# Editing a minibinder against a nuclear transport factor 2 family protein

The target is a nuclear transport factor 2 family protein from Actinomycetota, possibly a single domain of it, and the binder is a 94-residue minibinder. All structures and effects here are computed, and none comes from experiment.

Target sequence: MNPRRLTYTSALERWDRDGIVDALSEDVVIHVAVHDGAMPGKDIARFLFGVLAEELGPMHVTDEIMEDHKAVVLFETSIGEHTAQGLNVMTLDPAGAITELTVFFRPLESLQRIADVIGARMAARFGPAPP

Starting design: SAERDRRVLKPVYERLALFAFASDGLARKAAESGGEERGYLPFYERVAAQARELAEAIEEGEVTTVEEAHEAARRLGSPELERIIRQLDREADQ

This is the structural model for those sequences.
């Protein structure tokens, strides 16, 4: 029996955006790999994971480590022809919902390509109009 | 009321964080560009910094009412932040 896999991890591996977002608390804060500021809320999470599902290749979870209120998920994916490895560090509330999610990617070239795609989508949706 | 202030300031904080992120991205793109697009760099840097400053003030409890948020945007001299706050303030009544 394997009773402890997070619903988040199962949803992530399927690129199931609704399932990913359902695993998050209403107060979730996301720390993306290339921006120092926090990205709060489930609406931005839905947007980010939607973009990632469109732009990244198949997700393969390689490990999941859980300790009390923390979880770490390691995974492999791709962007275009470039492989990427990443991890999510998560804080869980007592109900098991994710309240904080920190994202890391390697190698640098893949991280930069992901950041460029996310940055372009964010600028188009939430940025100022040119002066 | 305090309840309304919290209901308005939460989405204001969230939108300011998103606006700052997006503005930082536009600044980086402008910095790598030439011509007219590079000329926008100071604008993007300014609005990102202003959005971060106000978002931090809300998060840290220095700004706790909707009126304080409006005043802070005016003190910053940011029509962009004022517009964001007005929109979300108005939407809270719908």
């Amino acid at each position: 029996m394997n009773p402890r896999r997070l619903t988040y991890t199962s949803a992530l591996e399927r690129w199931d955006r609704d399932g990913i977002v359902d695993a998050l608390s209403e107060d979730v804060v996301i720390h993306v790999a290339v921006h120092d500021g926090a990205m709060p809320g489930k609406d931005i999470a839905r947007f980010l994971f939607g973009v990632l599902a469109e732009e990244l290749g198949p997700m393969h979870v390689t490990d999941e480590i859980m300790e009390d209120h923390k979880a770490v998920v390691l995974f492999e994916t791709s962007i275009g022809e470039h492989t990427a490895q990443g991890l999510n560090v998560m804080t869980l509330d007592p109900a098991g919902a994710i309240t904080e999610l920190t994202v890391f990617f390697r190698p640098l070239e893949s991280l930069q390509r992901i950041a460029d795609v996310i940055g372009a989508r964010m600028a188009a949706r939430f940025g100022p109009a040119p002066p | 009321s305090a309840e309304r202030d919290r209901r308005v300031l939460k989405p204001v904080y969230e939108r300011l964080a998103l606006f700052a992120f997006a503005s930082d991205g536009l600044a980086r793109k402008a910095a790598e560009s030439g011509g007219e697009e590079r000329g926008y760099l100071p604008f993007y840097e300014r609005v990102a910094a202003q959005a971060r400053e106000l978002a931090e003030a809300i998060e840290e409890g220095e700004v706790t009412t909707v009126e304080e948020a409006h005043e802070a945007a005016r003190r910053l001299g940011s029509p962009e932040l004022e517009r964001i706050i007005r929109q979300l303030d108005r939407e809270a009544d719908q």

The binder meets the target with two helices. On helix 1, Tyr13, Glu14 and Ala17 gather around Pro40 in a target loop. Binder Leu18 lies against target Ile44, Met122 and Phe126, while binder Phe21 sits among target Val32, His35, Met39, Ile118 and Met122. Binder Phe19, Ala22 and Leu26 cover target Ala123, Phe126, Gly127 and Pro128 between them. From binder helix 2, Tyr40, Phe43 and Tyr44 face the target's proline-rich tail.

Each mutant is compared with the parent, meaning the best design so far.

## 1. p.Phe21Trp

Following p.Phe21Trp, the target is predicted to be bound far worse than by the parent. Binder Phe21 fits among target Val32, His35, Met39, Ile118 and Met122, but with tryptophan the binder cannot be placed reliably. The larger ring system probably overfills this mostly nonpolar site. Phe21 stays.

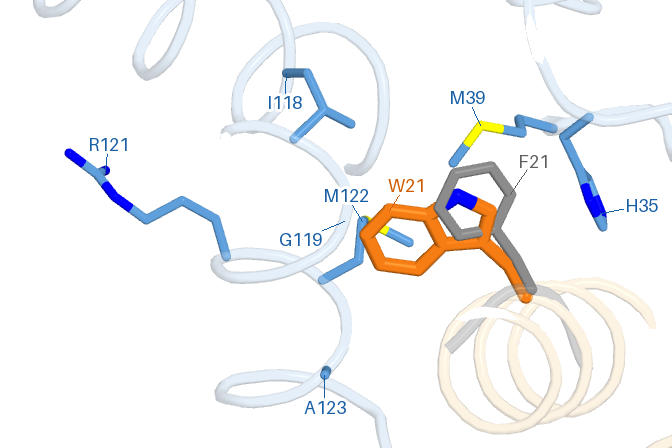
Binder p.Phe21Trp is overlaid on the parent's pose, with the old side chain gray, the new one orange, and target residues including His35, Met39, Ile118 and Met122 blue. These views use one predicted model apiece and draw its polar contacts as dashes; a bond that most other predictions lack is treated as absent in the text.

## 2. p.Leu26Ile

As long as p.Leu26Ile is included, the binder is expected to underperform the parent. Leucine reaches target Ala123 and Pro128, whereas isoleucine reaches only Ala123. Binder Ser23 and Val47 pick up Pro128, but binder Phe21 loses target Val32 and binder Tyr40 loses target Pro130. Branching nearer the backbone may shift how the helix sits, and the edit is dropped.

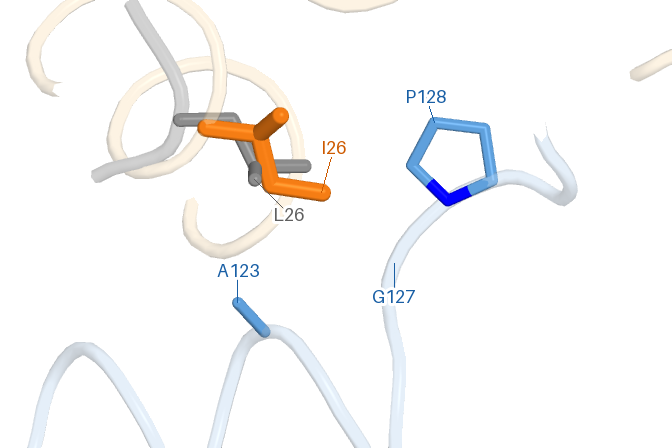
Binder p.Leu26Ile is shown with target Ala123, Gly127 and Pro128.

## 3. p.Leu18Trp

If the binder takes on p.Leu18Trp, its modelled engagement with the target is severely impaired. Leucine rests against target Ile44, Met122 and Phe126, while the tryptophan mutant has no dependable binding arrangement. These neighbours are hydrophobic, but they likely leave too little room for an indole. The parent stands.

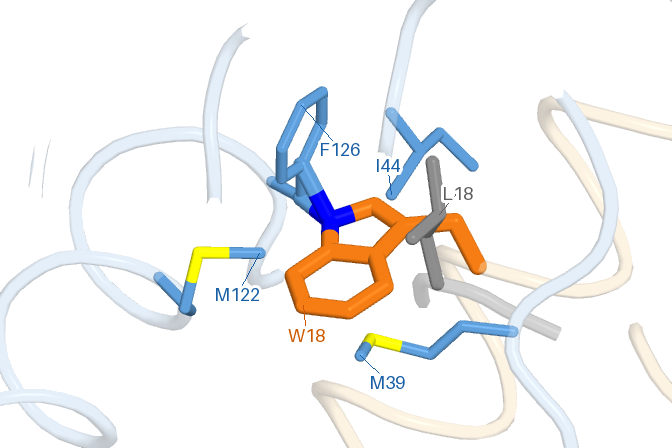
Binder p.Leu18Trp appears with target Met39, Ile44, Met122 and Phe126.

## 4. p.Phe43Leu

Following p.Phe43Leu on helix 2, predicted binding is about as good as the parent's. The phenyl ring lies against target Pro128 and Pro131, and leucine makes no consistent contact. Binder Tyr40 also loses target Pro130, while binder Ala22 gains target Met122. Either the tail contacts contribute little or the new contact offsets them. Phe43 is retained.

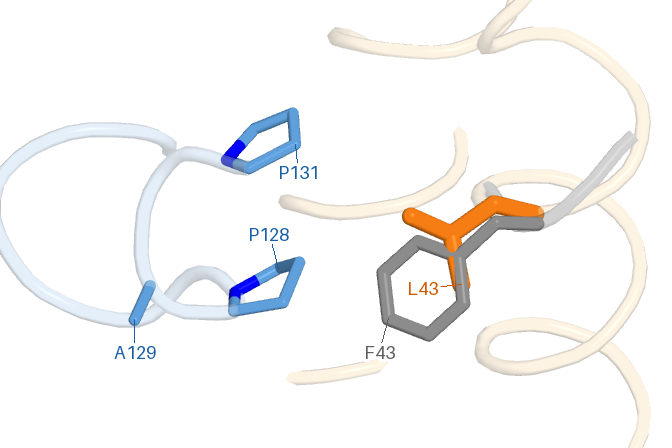
Binder p.Phe43Leu is drawn beside target Pro128, Ala129 and Pro131.

## 5. p.Leu26Gly

With p.Leu26Gly included, the binder is expected to fall short of the parent. Glycine gives up target Pro128 and only grazes Ala123. Binder Phe21, Ala22 and Asp24 gain target Val34, Met122 and His35 respectively, without making up the difference. Leucine's reach seems useful here, and glycine may also loosen the helix. Leu26 stays.

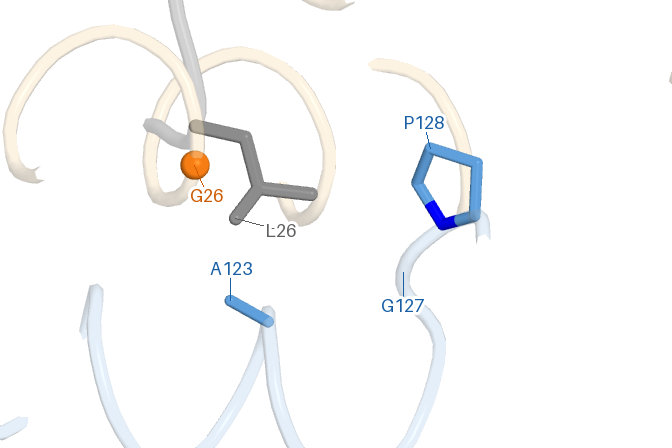
Binder p.Leu26Gly appears with target Ala123, Gly127 and Pro128.

## 6. p.Arg15His

If the binder takes on p.Arg15His, its engagement is predicted to be roughly preserved. Arginine on helix 1 just brushes target Phe126, and histidine has no lasting contact. The position appears peripheral, with little packing to lose. The edit is not carried forward.

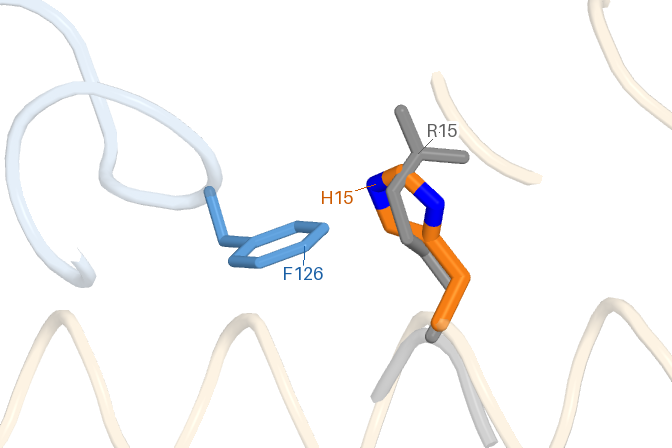
Binder p.Arg15His is shown beside target Phe126.

## 7. p.Ala17Met

Following p.Ala17Met, the target is predicted to be bound better than by the parent. Both side chains touch target Pro40, and the longer, flexible methionine plausibly covers more of its nonpolar ring. The only new neighbours are binder Arg15 and target Arg125, whose like charges do not explain a gain. This mutant becomes the parent.

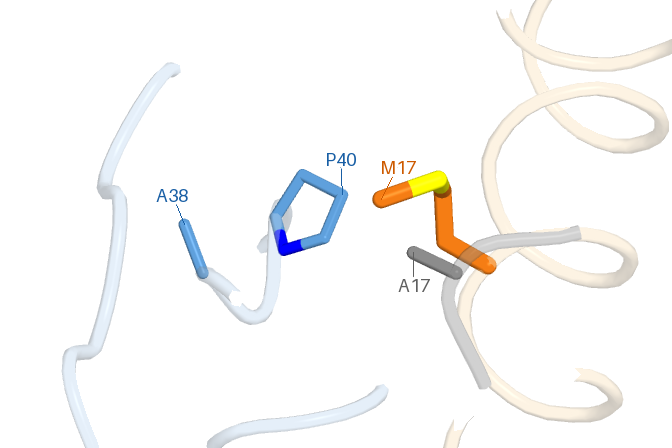
Binder p.Ala17Met is drawn with target Ala38 and Pro40.

## 8. p.Phe19Met

As long as p.Phe19Met is included, the binder is expected to track the parent closely. Phenylalanine meets target Gly127 and Pro128, and methionine keeps only the proline. Binder Leu26 loses that proline as binder Val47 gains it, and binder Phe43 adds target Ala129. The tail seems to accept more than one nonpolar arrangement. Phe19 is retained.

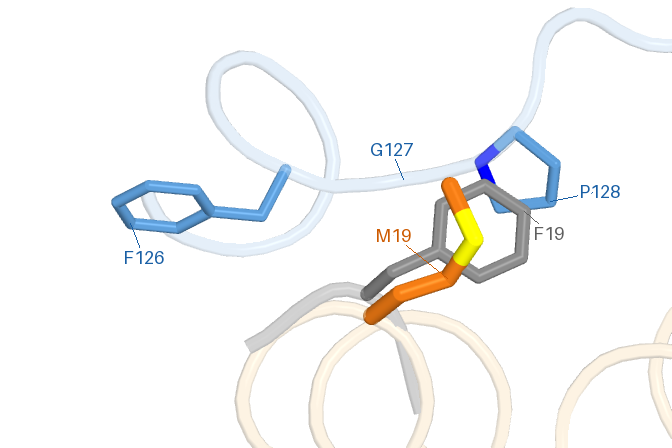
Binder p.Phe19Met appears with target Phe126, Gly127 and Pro128.

## 9. p.Leu18Asp

If the binder takes on p.Leu18Asp, its computed engagement is greatly weakened. In this parent, leucine contacts target Met39, Ile44 and Phe126, but with aspartate no convincing complex emerges. Burying a carboxylate among these hydrophobic residues would strip it of water without supplying a charged partner, which is the likely cost. The edit is discarded.

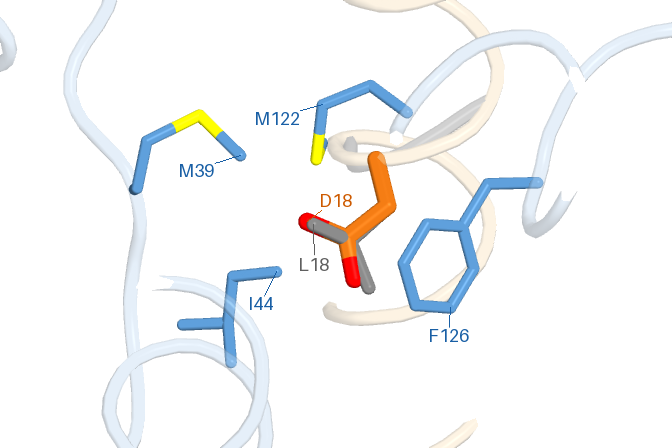
Binder p.Leu18Asp is overlaid on the parent's pose beside target Met39, Ile44, Met122 and Phe126.

## 10. p.Leu18Ala

Following p.Leu18Ala, the target is predicted to be bound far better than by the parent. Alanine lets go of target Met39 but keeps Ile44 and Phe126. Binder Lys10 gains a hydrogen bond to the backbone of target Glu26, and binder Glu14 reaches target Gly41, though it also nears the like-charged target Asp43.

A small nonpolar side chain may let helix 1 settle closer, a reading that also fits the tryptophan and aspartate results. The new parent carries Met17 and Ala18.

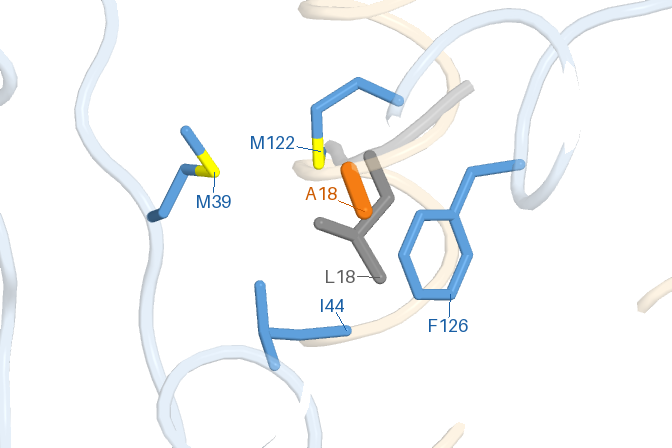
Binder p.Leu18Ala is shown with target Met39, Ile44, Met122 and Phe126.

## 11. p.Asp24Glu

With p.Asp24Glu included, the binder is expected to stay about level with the parent. Aspartate rests against target His35, which glutamate only skims. The charge is conserved, and close packing here apparently matters little. Asp24 stays.

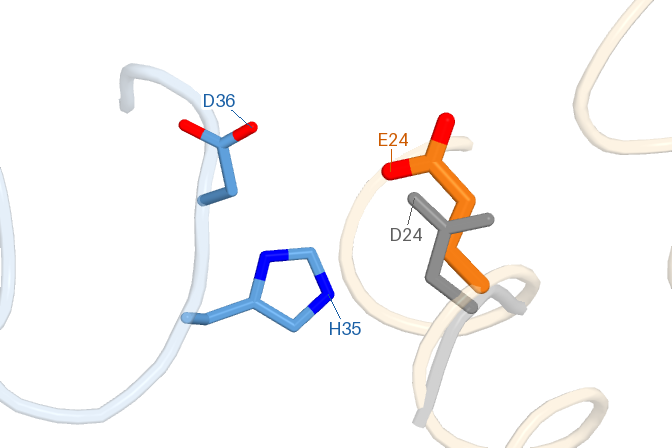
Binder p.Asp24Glu is drawn beside target His35 and Asp36.

## 12. p.Phe21Ser

If the binder takes on p.Phe21Ser, its predicted engagement drops sharply. The parent's ring contacts target Val32, His35, Met39 and Met122, whereas the serine mutant's placement is uncertain. Small, polar serine presumably leaves the site unfilled. Together with the tryptophan result, this suggests a need for a hydrophobic group close to phenylalanine in size. Phe21 is kept.

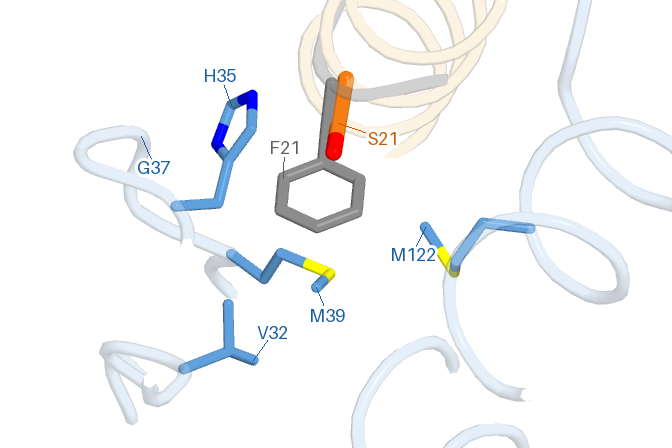
Binder p.Phe21Ser is overlaid on the parent's pose beside target Val32, His35, Met39 and Met122.

## 13. p.Leu26Val

Following p.Leu26Val, modelled binding is far worse than the parent's. Valine loses target Pro128 and scarcely reaches Ala123. Binder Phe43 loses Pro128 too, although binder Ser23 gains it and binder Tyr44 gains target Pro131.

Like isoleucine and glycine, valine lacks leucine's reach and is less suited to a helix, and either could contribute. The contacts do not clearly explain why this loss is larger, and the parent has changed since those mutants. Leu26 remains.

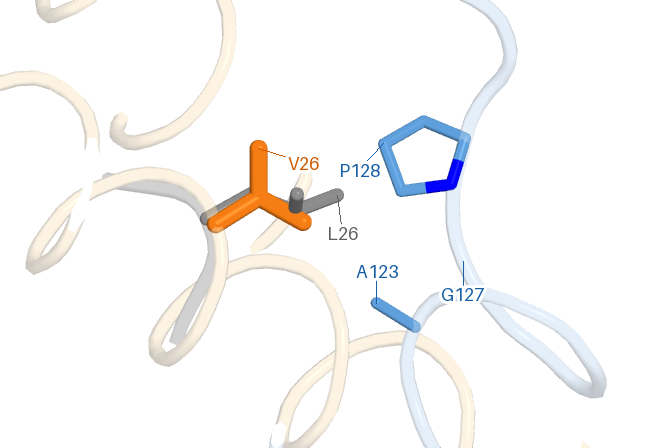
Binder p.Leu26Val appears with target Ala123, Gly127 and Pro128.

## 14. p.Gly25Tyr

As long as p.Gly25Tyr is included, the binder is predicted to outbind the parent. Glycine has no stable contact, while tyrosine lies across Gly119, Ala120 and Ala123 on a target helix. These small residues probably offer an open, flat surface for the ring. Binder Met17, Phe21 and Ala22 also gain target Ala38, Ile118 and Ala123 respectively. Tyr25 joins Met17 and Ala18 in the parent.

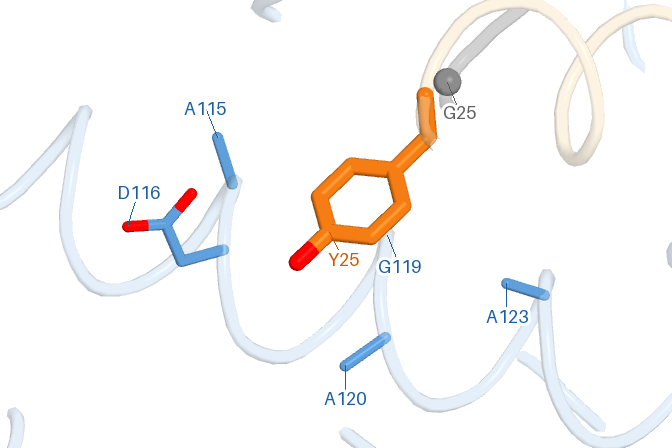
Binder p.Gly25Tyr is shown with target Ala115, Asp116, Gly119, Ala120 and Ala123.

## 15. p.Phe43Tyr

If the binder takes on p.Phe43Tyr, its engagement is expected to be largely unchanged. Both rings contact target Pro128 and Pro131, and the added hydroxyl appears to find no useful partner. The parent stands.

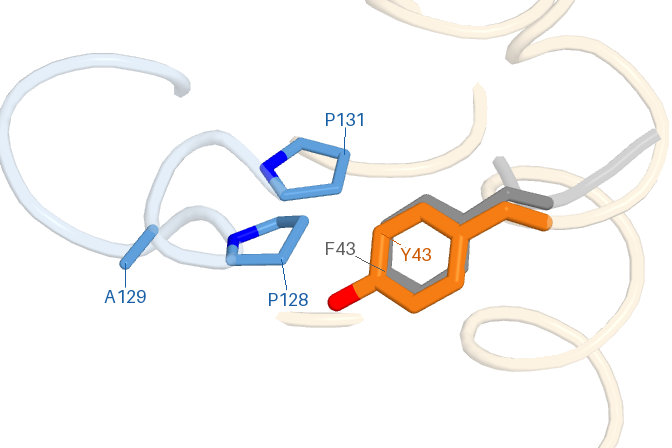
Binder p.Phe43Tyr is drawn with target Pro128, Ala129 and Pro131.

## 16. p.Phe43Trp

Following p.Phe43Trp, the target is predicted to be bound about as well as by the parent. The indole meets target Pro128 and Pro131 just as the phenyl ring does. Since leucine and tyrosine are also neutral, this position looks tolerant of size and shape. Phe43 stays.

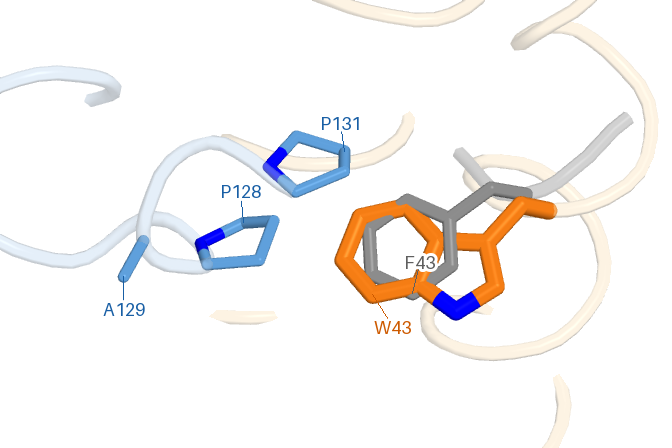
Binder p.Phe43Trp appears beside target Pro128, Ala129 and Pro131.

## 17. p.Tyr25Pro

With p.Tyr25Pro included, the binder is expected to fall far behind the parent. Tyrosine covers target Gly119, Ala120 and Ala123, but the proline mutant yields no trustworthy complex. Proline removes both the aromatic surface and a backbone hydrogen bond donor. Because designs with glycine here still dock, distortion of helix 1 is the likelier cause. Tyr25 is kept.

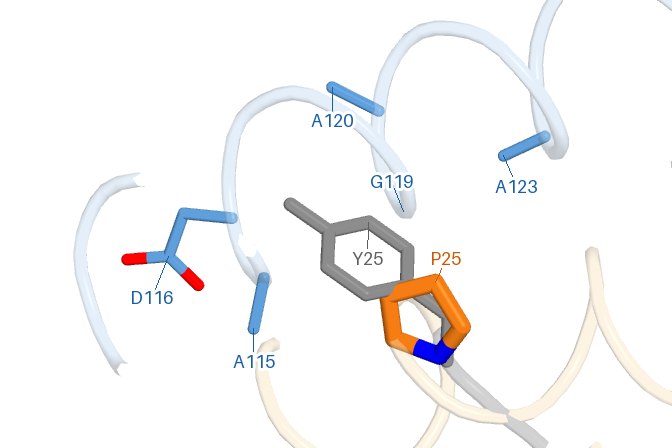
Binder p.Tyr25Pro is overlaid on the parent's pose beside target Gly119, Ala120 and Ala123.

## The final design and what the target wants

The best design carries p.Ala17Met, p.Leu18Ala and p.Gly25Tyr. It is predicted to bind far better than the starting design, and its interface is modelled with confidence.

Final design: SAERDRRVLKPVYERLMAFAFASDYLARKAAESGGEERGYLPFYERVAAQARELAEAIEEGEVTTVEEAHEAARRLGSPELERIIRQLDREADQ

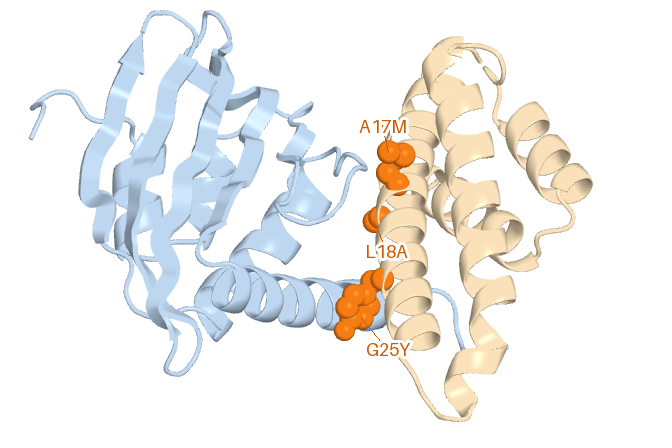
The whole final complex shows the target in pale blue and the binder in pale orange, with binder Met17, Ala18 and Tyr25 as orange spheres.

The predictions favor a mostly nonpolar interface carried by binder helix 1, with each side chain sized to its site. Binder position 21 does best with phenylalanine, set among target Val32, His35, Met39, Ile118 and Met122. Position 18 favors small alanine against target Ile44 and Phe126, and position 26 favors leucine spanning target Ala123 and Pro128. Added bulk helps where the target's own residues are small, as with binder Met17 over target Ala38 and Pro40, and binder Tyr25 over target Gly119, Ala120 and Ala123.

Polar contacts border this core. Binder Lys10 hydrogen bonds to the backbone of target Glu26 and forms a salt bridge with target Asp27, although no edit tests its contribution. Binder Asp24 hydrogen bonds to target His35, yet glutamate serves about as well. The edits tried at binder positions 15, 19 and 43 likewise make little difference.

The predictions disfavor tryptophan at binder position 18 or 21, aspartate at 18, serine at 21, proline at 25, and glycine or the β-branched isoleucine and valine at 26.